Interviewer: How does an antibody grip a mostly helical surface where greasy side chains lie among carboxylates and amides that are costly to strip of water? That is the problem at this site on an ABM domain-containing protein from Actinomycetota.

The target is: MFCVISQWTATEDLSDELEATVQNAFVPGIMALGAVSVHFVETDERSMQVVTVYPDEETANVAREKQEAIRAQAVDQMPVQYVGEVRGRVFANG

The starting antibody Fv is: VH: EVQLVESGGGLVQPGGSLRLSCATSGYNSTYSSTHWVRQAPGKGLEWVASIKSYNGITNYNQRFKGRFTISLDKSKRTAYLQMNSLRAEDTAVYYCASLLLFFNDYWGQGTLVTVSS VL: DIQMTQSPSSLSASVGDRVTITCRASQSVKVFGFDNLHWYQQKPGKAPKVLISYASDLQSGVPSRFSGSGSGTDFTLTISSLQPEDFATYYCQHYHRTRLTFGQGTKVEIK

The two are predicted to dock like this:
């Protein structure tokens, strides 16, 4: 398994509508890229991480272009900013 | 069901004004942009203006030199295009479109504006 | 300021033919690792609809005979086996921060 962790900030407080949009649009959209799971995690006030787990690094690499397109549109149309990402092999899991 | 319905088109004399409406229903528009796109008879598509739903920020095609203004009433789920100082070359079908996340879009059927003496 | 130029302006083809439409942008439409270039279909008397997003991503419900390719400034829409319902005008379109720019269109006629 291979994981992509992206960091985000919000320009306003998280709303019920933003959470619903994430659950109903972003989760299925990211899962369609071949992810095993995706988790949107509030890490602090107006700070979030998106943890996307892929079955292997090849799947994550193939998904990268589309994942970047999803992020760019989110920045354009939602009160969020993209900070960056880290990527790595999952060496232990439960 | 998703619906976008344009209205307010019609015949207007040169120099006149007209306000178009785009009523939307059946989808979550919070993180969408609403666009006006026009098509003159026998011609291609020309983007006019957009407005972001969540913060109201607008963009315009500079070719209209500030004659057109887009606005949004979120409570009525209705976007508007105010067109002033109309000219014969503004004769077109005016579409509204909603661009959602993942580049999904919905379009209305258009409303005809005819600028003629 | 990006201009989109399509070729050809129109074409006639038979059912079953392979049809290729090109789009050239005056500047690169690449953002990070993706191209912000999209293809629209407009049938007579109807509103446009998106067929392909981000140069090559087929929209849901669009037949697999449609495909898109290219990167940067040069893009191609291909219909692998033209069907009678594909009679339409096709537009390439660039998106930038809620601004849209359309190519001039390519009219496809079925003989």
């Amino acid at each position: 398994m291979f994981c992509v962790i992206s960091q985000w900030t919000a320009t306003e407080d998280l709303s019920d509508e933003l959470e619903a949009t994430v659950q109903n649009a972003f989760v299925p959209g990211i899962m369609a890229l071949g992810a095993v799971s995706v988790h949107f995690v509030e890490t602090d006030e107006r700070s979030m991480q998106v943890v996307t787990v892929y079955p292997d690094e090849e799947t994550a690499n193939v998904a990268r272009e589309k994942q970047e397109a999803i992020r760019a549109q989110a920045v354009d149309q939602m009160p969020v900013q993209y900070v960056g990402e880290v990527r790595g092999r999952v060496f232990a899991n439960g | 069901e998703v619906q976008l319905v344009e209205s307010g088109g019609g015949l207007v004399q040169p120099g006149g004004s007209l306000r178009l409406s785009c009523a939307t229903s059946g989808y979550n528009s919070t993180y969408s942009s609403t666009h006006w796109v026009r098509q003159a008879p026998g011609k291609g598509l020309e983007w006019v203006a957009s407005i972001k739903s969540y913060n109201g920020i607008t963009n315009y095609n500079q070719r209209f030199k500030g004659r057109f203004t887009i606005s949004l009433d979120k409570s009525k789920r209705t976007a508007y295009l105010q067109m002033n100082s109309l000219r014969a070359e503004d004769t077109a079908v005016y579409y509204c479109a909603s661009l959602l996340l993942f580049f999904n879009d919905y379009w209305g059927q258009g409303t005809l504006v005819t600028v003629s003496s | 300021d990006i201009q989109m130029t399509q070729s050809p302006s129109s074409l006639s083809a038979s059912v079953g033919d392979r049809v290729t439409i090109t789009c050239r942008a005056s500047q690169s439409v690449k953002v990070f690792g993706f191209d912000n270039l999209h293809w629209y279909q407009q049938k007579p008397g109807k509103a446009p609809k998106v067929l392909i997003s981000y140069a090559s991503d087929l929209q849901s419900g669009v037949p697999s005979r449609f495909s898109g390719s290219g990167s940067g400034t040069d893009f191609t829409l291909t219909i692998s086996s033209l069907q009678p319902e594909d009679f339409a005008t096709y537009y390439c379109q660039h998106y930038h921060r809620t601004r849209l720019t359309f190519g001039q269109g390519t009219k496809v006629e079925i003989k």

Designer: Every structure and binding effect here is a computed estimate awaiting experimental confirmation. HC and LC mark the antibody's heavy and light chains, each numbered sequentially; residues without a prefix are the target's. Each mutant is built on the incumbent, the best design so far, and its swap carries forward only if it improves on it.

Interviewer: HC Ser29, in CDR-H1, has no lasting contact with the target. Does HC S29N compromise recognition?

Designer: No, predicted recognition is unaffected. The asparagine finds no steady partner either, and HC Thr30 loses its hydrogen bond to Glu17 at no evident cost.

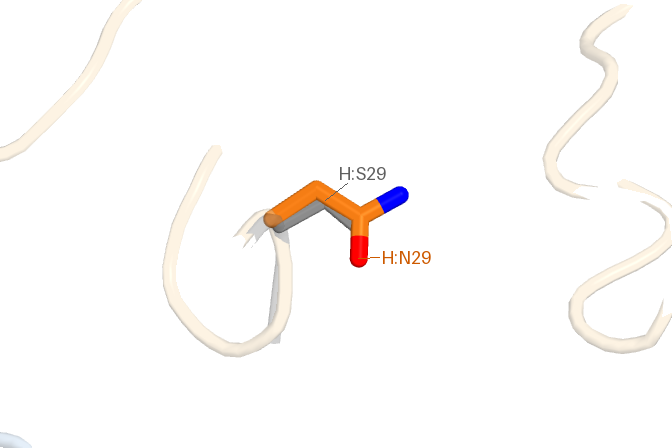
HC S29N, with the old side chain gray and the new one orange; target residues, blue in close-ups, are too distant to appear. These views use one predicted model apiece and draw its polar contacts as dashes; the description keeps to bonds found in a majority of the models.

Interviewer: HC Phe102, in CDR-H3, nestles against Ala25, Phe26, Gly29 and Ile70, and its backbone hydrogen-bonds to Gln73. Sort HC F102M: stronger binder, weaker binder, or no change.

Designer: Weaker binder, as modelled. Methionine keeps only Ile70 and the Gln73 bond, while HC Tyr31 and HC Leu99 lose their backbone bonds to Gln77. A flexible chain probably cannot cover the patch as a flat ring does.

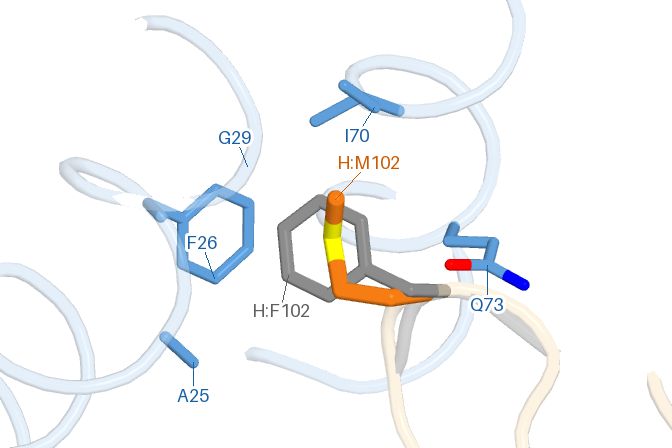
HC F102M with Ala25, Phe26, Gly29, Ile70 and Gln73.

Interviewer: LC Phe34, in CDR-L1, lies along Glu65, Glu68, Ala69 and Ala72. Would LC F34Y make the binder better?

Designer: Probably not; the prediction looks worse. Tyrosine touches the same residues, so the contacts don't explain the drop.

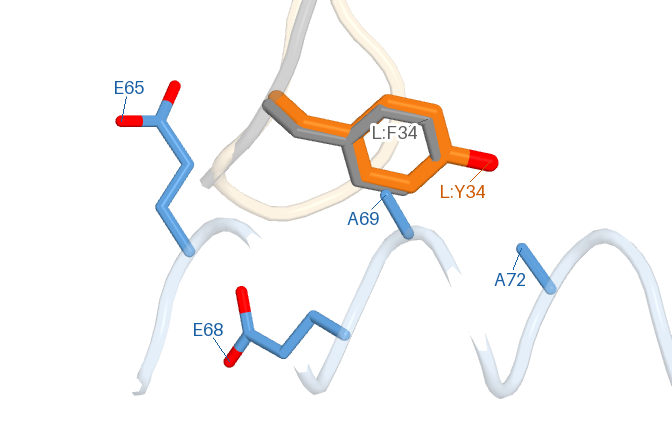
LC F34Y with Glu65, Glu68, Ala69 and Ala72.

Interviewer: Can HC F102G, removing the ring that spans Phe26 and Ile70, be regarded as beneficial?

Designer: No, it is predicted to be severely detrimental. No reliable binding arrangement emerges. Glycine presumably leaves the hydrophobic patch uncovered and loosens the loop.

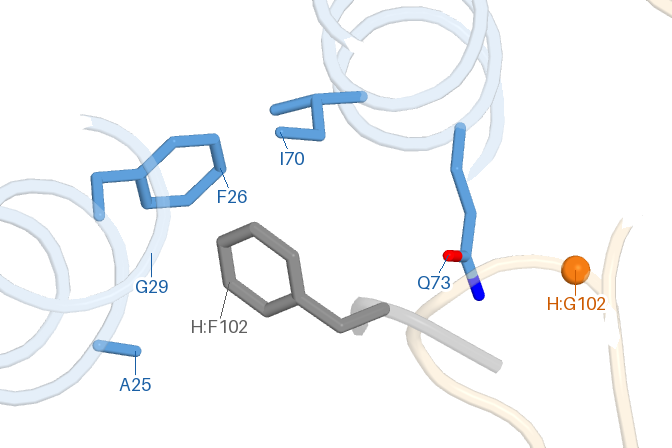
HC F102G laid onto the incumbent's pose, with Ala25, Phe26, Gly29, Ile70 and Gln73.

Interviewer: HC Leu100, in CDR-H3, hydrogen-bonds to Gln73 through its backbone. Which way does affinity move with HC L100V?

Designer: Nowhere much; computed affinity stays put. Valine keeps that bond, though the HC Tyr31 bond to Gln77 and LC Asp57's packing against Lys66 drop out. The backbone seems to do the work here.

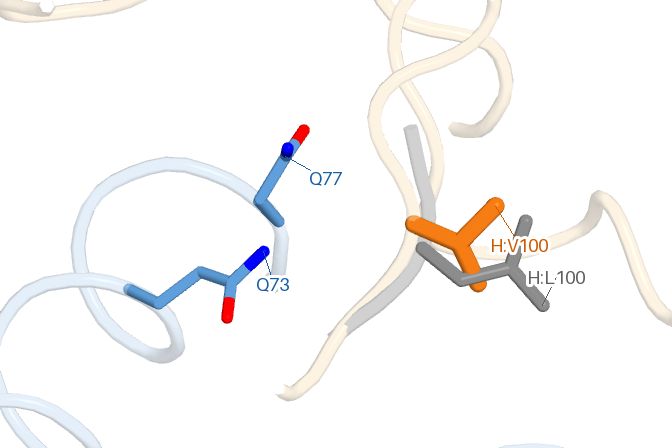
HC L100V with Gln73 and Gln77.

Interviewer: HC Lys52, in CDR-H2, donates a hydrogen bond to the backbone of Asp76. Is HC K52H likely to reinforce the interaction?

Designer: No, it is predicted to undermine it badly, leaving the antibody's placement uncertain. Histidine is shorter and mostly neutral, so it may fail to reach the carbonyl.

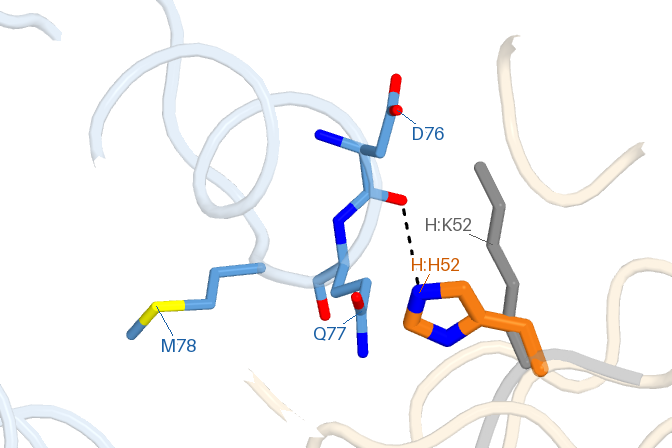
HC K52H with Asp76, Gln77 and Met78.

Interviewer: HC Tyr31, in CDR-H1, sits among Glu17, Leu18, Thr21, Met78 and Pro79, its backbone bonded to Gln77. Does HC Y31H compromise recognition?

Designer: Yes, predicted recognition is heavily compromised, with no trustworthy complex to inspect. A smaller, more polar ring probably fills this partly greasy niche poorly.

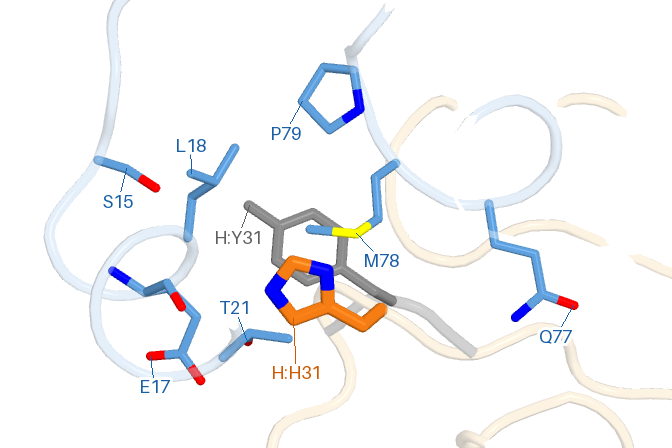
HC Y31H laid onto the incumbent's pose, near Glu17, Leu18, Thr21, Met78 and Pro79.

Interviewer: HC Y31Q puts glutamine in that same niche. Stronger binder, weaker, or no change?

Designer: A far weaker binder by prediction, again without a dependable pose. Glutamine can hydrogen-bond, but like histidine it lacks tyrosine's broad face, which appears to be what matters.

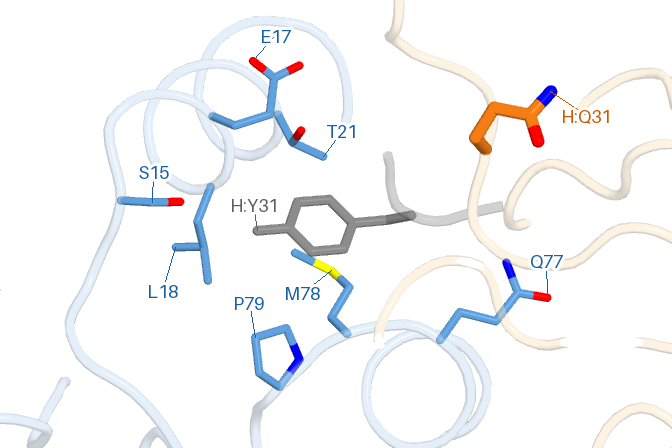
HC Y31Q laid onto the incumbent's pose, near Glu17, Leu18, Thr21, Met78 and Pro79.

Interviewer: LC Tyr95, in CDR-L3, leans on Asp76 and hydrogen-bonds to it. Would LC Y95D improve the binder?

Designer: Probably not; it looks worse as modelled. Aspartate holds no steady contact, and its charge may repel Asp76. LC Phe32 picks up Ala72, but backbone bonds disappear from HC Tyr31 and HC Leu99 to Gln77, and from HC Phe103 to Gln73.

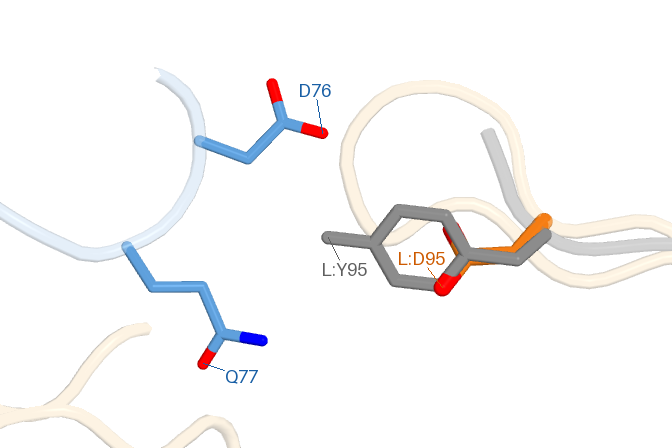
LC Y95D with Asp76 and Gln77.

Interviewer: HC F102L trades the ring against Ala25, Phe26, Gly29 and Ile70 for a branched hydrophobe. Is that beneficial for engagement?

Designer: No, the computed effect is detrimental. Leucine retains just Ile70 and the Gln73 bond. LC Phe32 gains Ala72, but HC Tyr31 and HC Leu99 lose their bonds to Gln77, and HC Tyr54 its bond to Met78. Alongside methionine and glycine, this suggests the patch needs a ring's size and shape as well as greasiness.

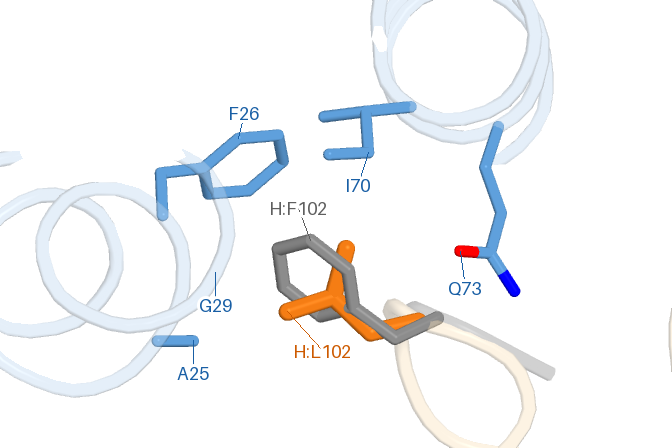
HC F102L with Ala25, Phe26, Gly29, Ile70 and Gln73.

Interviewer: HC Tyr54, in CDR-H2, covers Gln77, Met78 and Pro79 and hydrogen-bonds to the Met78 backbone. Where does affinity go with HC Y54N?

Designer: Sharply downward in the prediction, and no convincing pose remains. Asparagine is probably too short to supply both the packing and the bond.

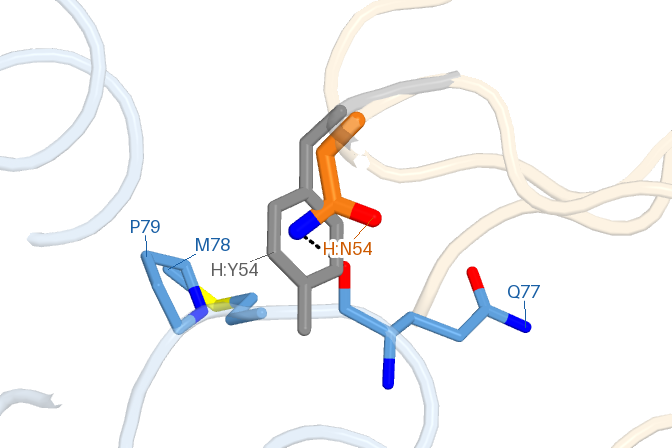
HC Y54N with Gln77, Met78 and Pro79.

Interviewer: HC Ser32, in CDR-H1, only grazes Gln77. Is the interaction likely to be reinforced by HC S32D?

Designer: No, it is expected to be undermined. Aspartate grazes Gln77 too, so the contacts offer no explanation. Partly burying a charge may be the cost.

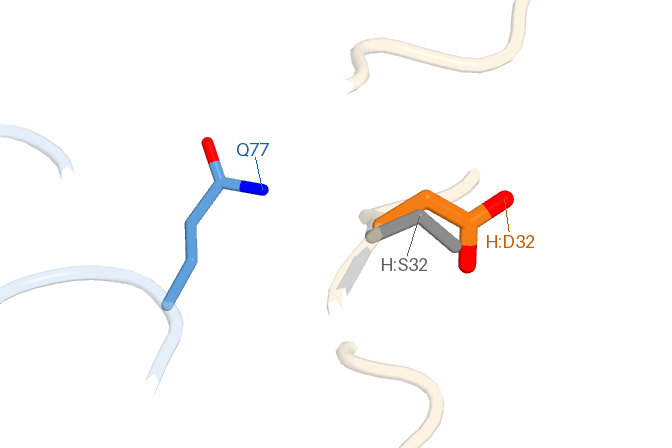
HC S32D with Gln77.

Interviewer: HC Asn28, in CDR-H1, hydrogen-bonds to Glu17. Does HC N28T compromise recognition?

Designer: Yes, modelled recognition suffers greatly, and the binding mode becomes unclear. Threonine's shorter, branched side chain might miss Glu17 or distort the loop.

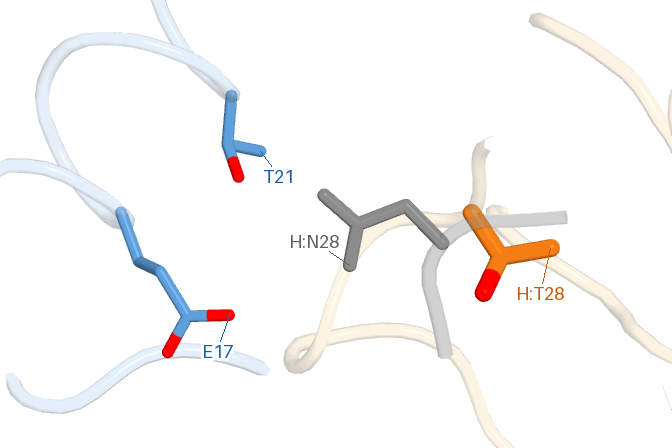
HC N28T with Glu17 and Thr21.

Interviewer: HC Ser33, also in CDR-H1, just brushes Gln77. Which bin for HC S33V: stronger, weaker, or no change?

Designer: Stronger binder, by prediction, so this mutant becomes the incumbent. Valine rests against Gln77, and its methyl groups plausibly fill space that serine leaves open. That apparently outweighs losing the hydrogen bond from LC Tyr95 to Asp76.

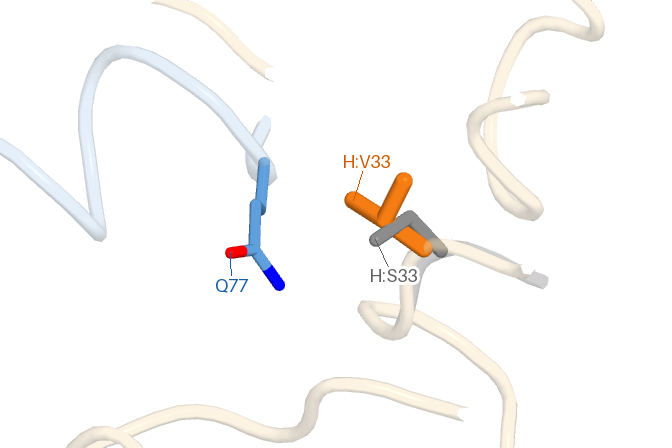
HC S33V with Gln77.

Interviewer: LC Asp57, in CDR-L2, lies against Lys66 and forms a salt bridge with it. Would LC D57G make the binder better?

Designer: Probably not; it is predicted to be worse. Glycine has no lasting target contact, and losing both the packing and the charge pairing is the likely reason.

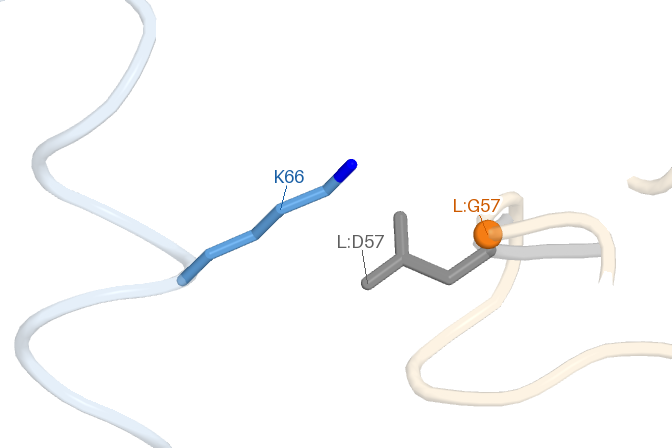
LC D57G with Lys66.

Interviewer: HC Ser32 still only skims Gln77. Can HC S32N be regarded as beneficial?

Designer: No, it is inconsequential as computed, and the contact stays marginal. Asparagine is about aspartate's size, so charge may explain the earlier penalty, although the two mutants are built on different incumbents.

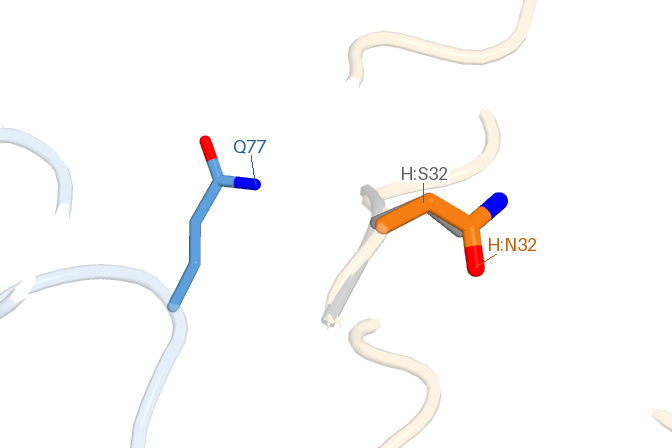
HC S32N with Gln77.

Interviewer: LC Gly33, in CDR-L1, hydrogen-bonds to Glu68 through its backbone. Which direction does affinity move with LC G33S?

Designer: Upward in the prediction, making this the new incumbent. Serine keeps the backbone bond and adds one from its hydroxyl to Glu68, while LC Asp35 no longer sits close to the like-charged Glu65. Either change could contribute.

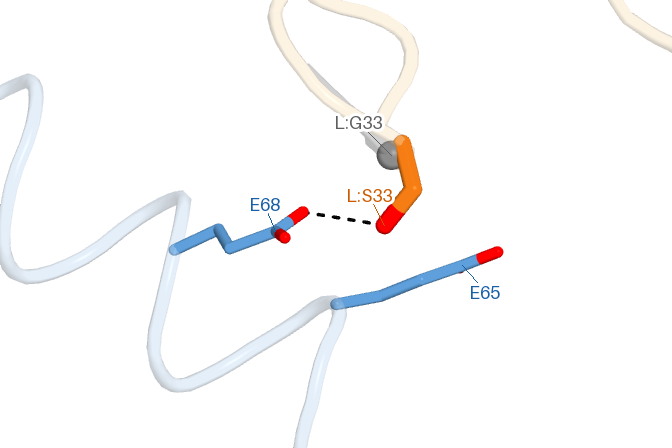
LC G33S with Glu65 and Glu68.

Interviewer: Which design is best overall?

Designer: The one carrying HC S33V and LC G33S. It is predicted to be far better than the start, with a confidently modelled interface. In that model, LC Tyr95 hydrogen-bonds to Gln77, HC Tyr31 adds a bond to the Leu18 backbone, and LC Asp57 touches Lys66 without the salt bridge.

Its sequence is: VH: EVQLVESGGGLVQPGGSLRLSCATSGYNSTYSVTHWVRQAPGKGLEWVASIKSYNGITNYNQRFKGRFTISLDKSKRTAYLQMNSLRAEDTAVYYCASLLLFFNDYWGQGTLVTVSS VL: DIQMTQSPSSLSASVGDRVTITCRASQSVKVFSFDNLHWYQQKPGKAPKVLISYASDLQSGVPSRFSGSGSGTDFTLTISSLQPEDFATYYCQHYHRTRLTFGQGTKVEIK

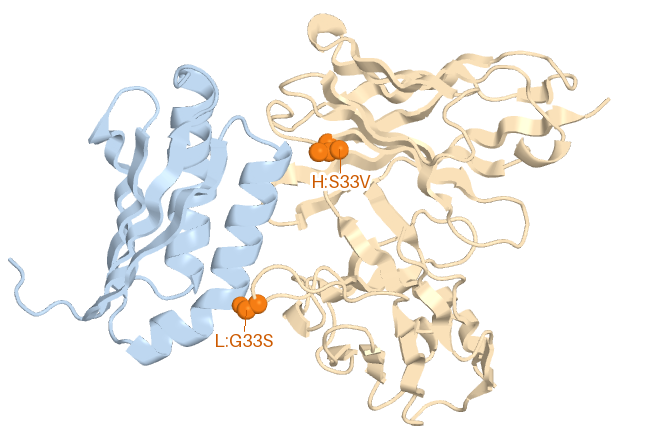
The final complex, target pale blue and binder pale orange, with the HC S33V and LC G33S side chains as orange spheres.

Interviewer: So what does this target want from a binder?

Designer: The predictions favor broad aromatic rings on its nonpolar surfaces: HC Phe102 across Phe26 and Ile70, HC Tyr31 and HC Tyr54 around Met78 and Pro79, and LC Phe34, without a hydroxyl, along Ala69 and Ala72.

Around those, they favor polar partners with suitable reach: HC Asn28 for Glu17, HC Lys52 for the Asp76 backbone, LC Tyr95 near Asp76 and Gln77, and LC Asp57 for Lys66, with the CDR-H3 backbone bonding to Gln73 and Gln77. They also reward modest additions at existing contacts, namely a compact hydrophobe, HC Val33, against Gln77 and a small hydroxyl, LC Ser33, beside Glu68.

They argue against shrinking the rings, shortening those polar partners, or placing aspartate at HC position 32 or LC position 95.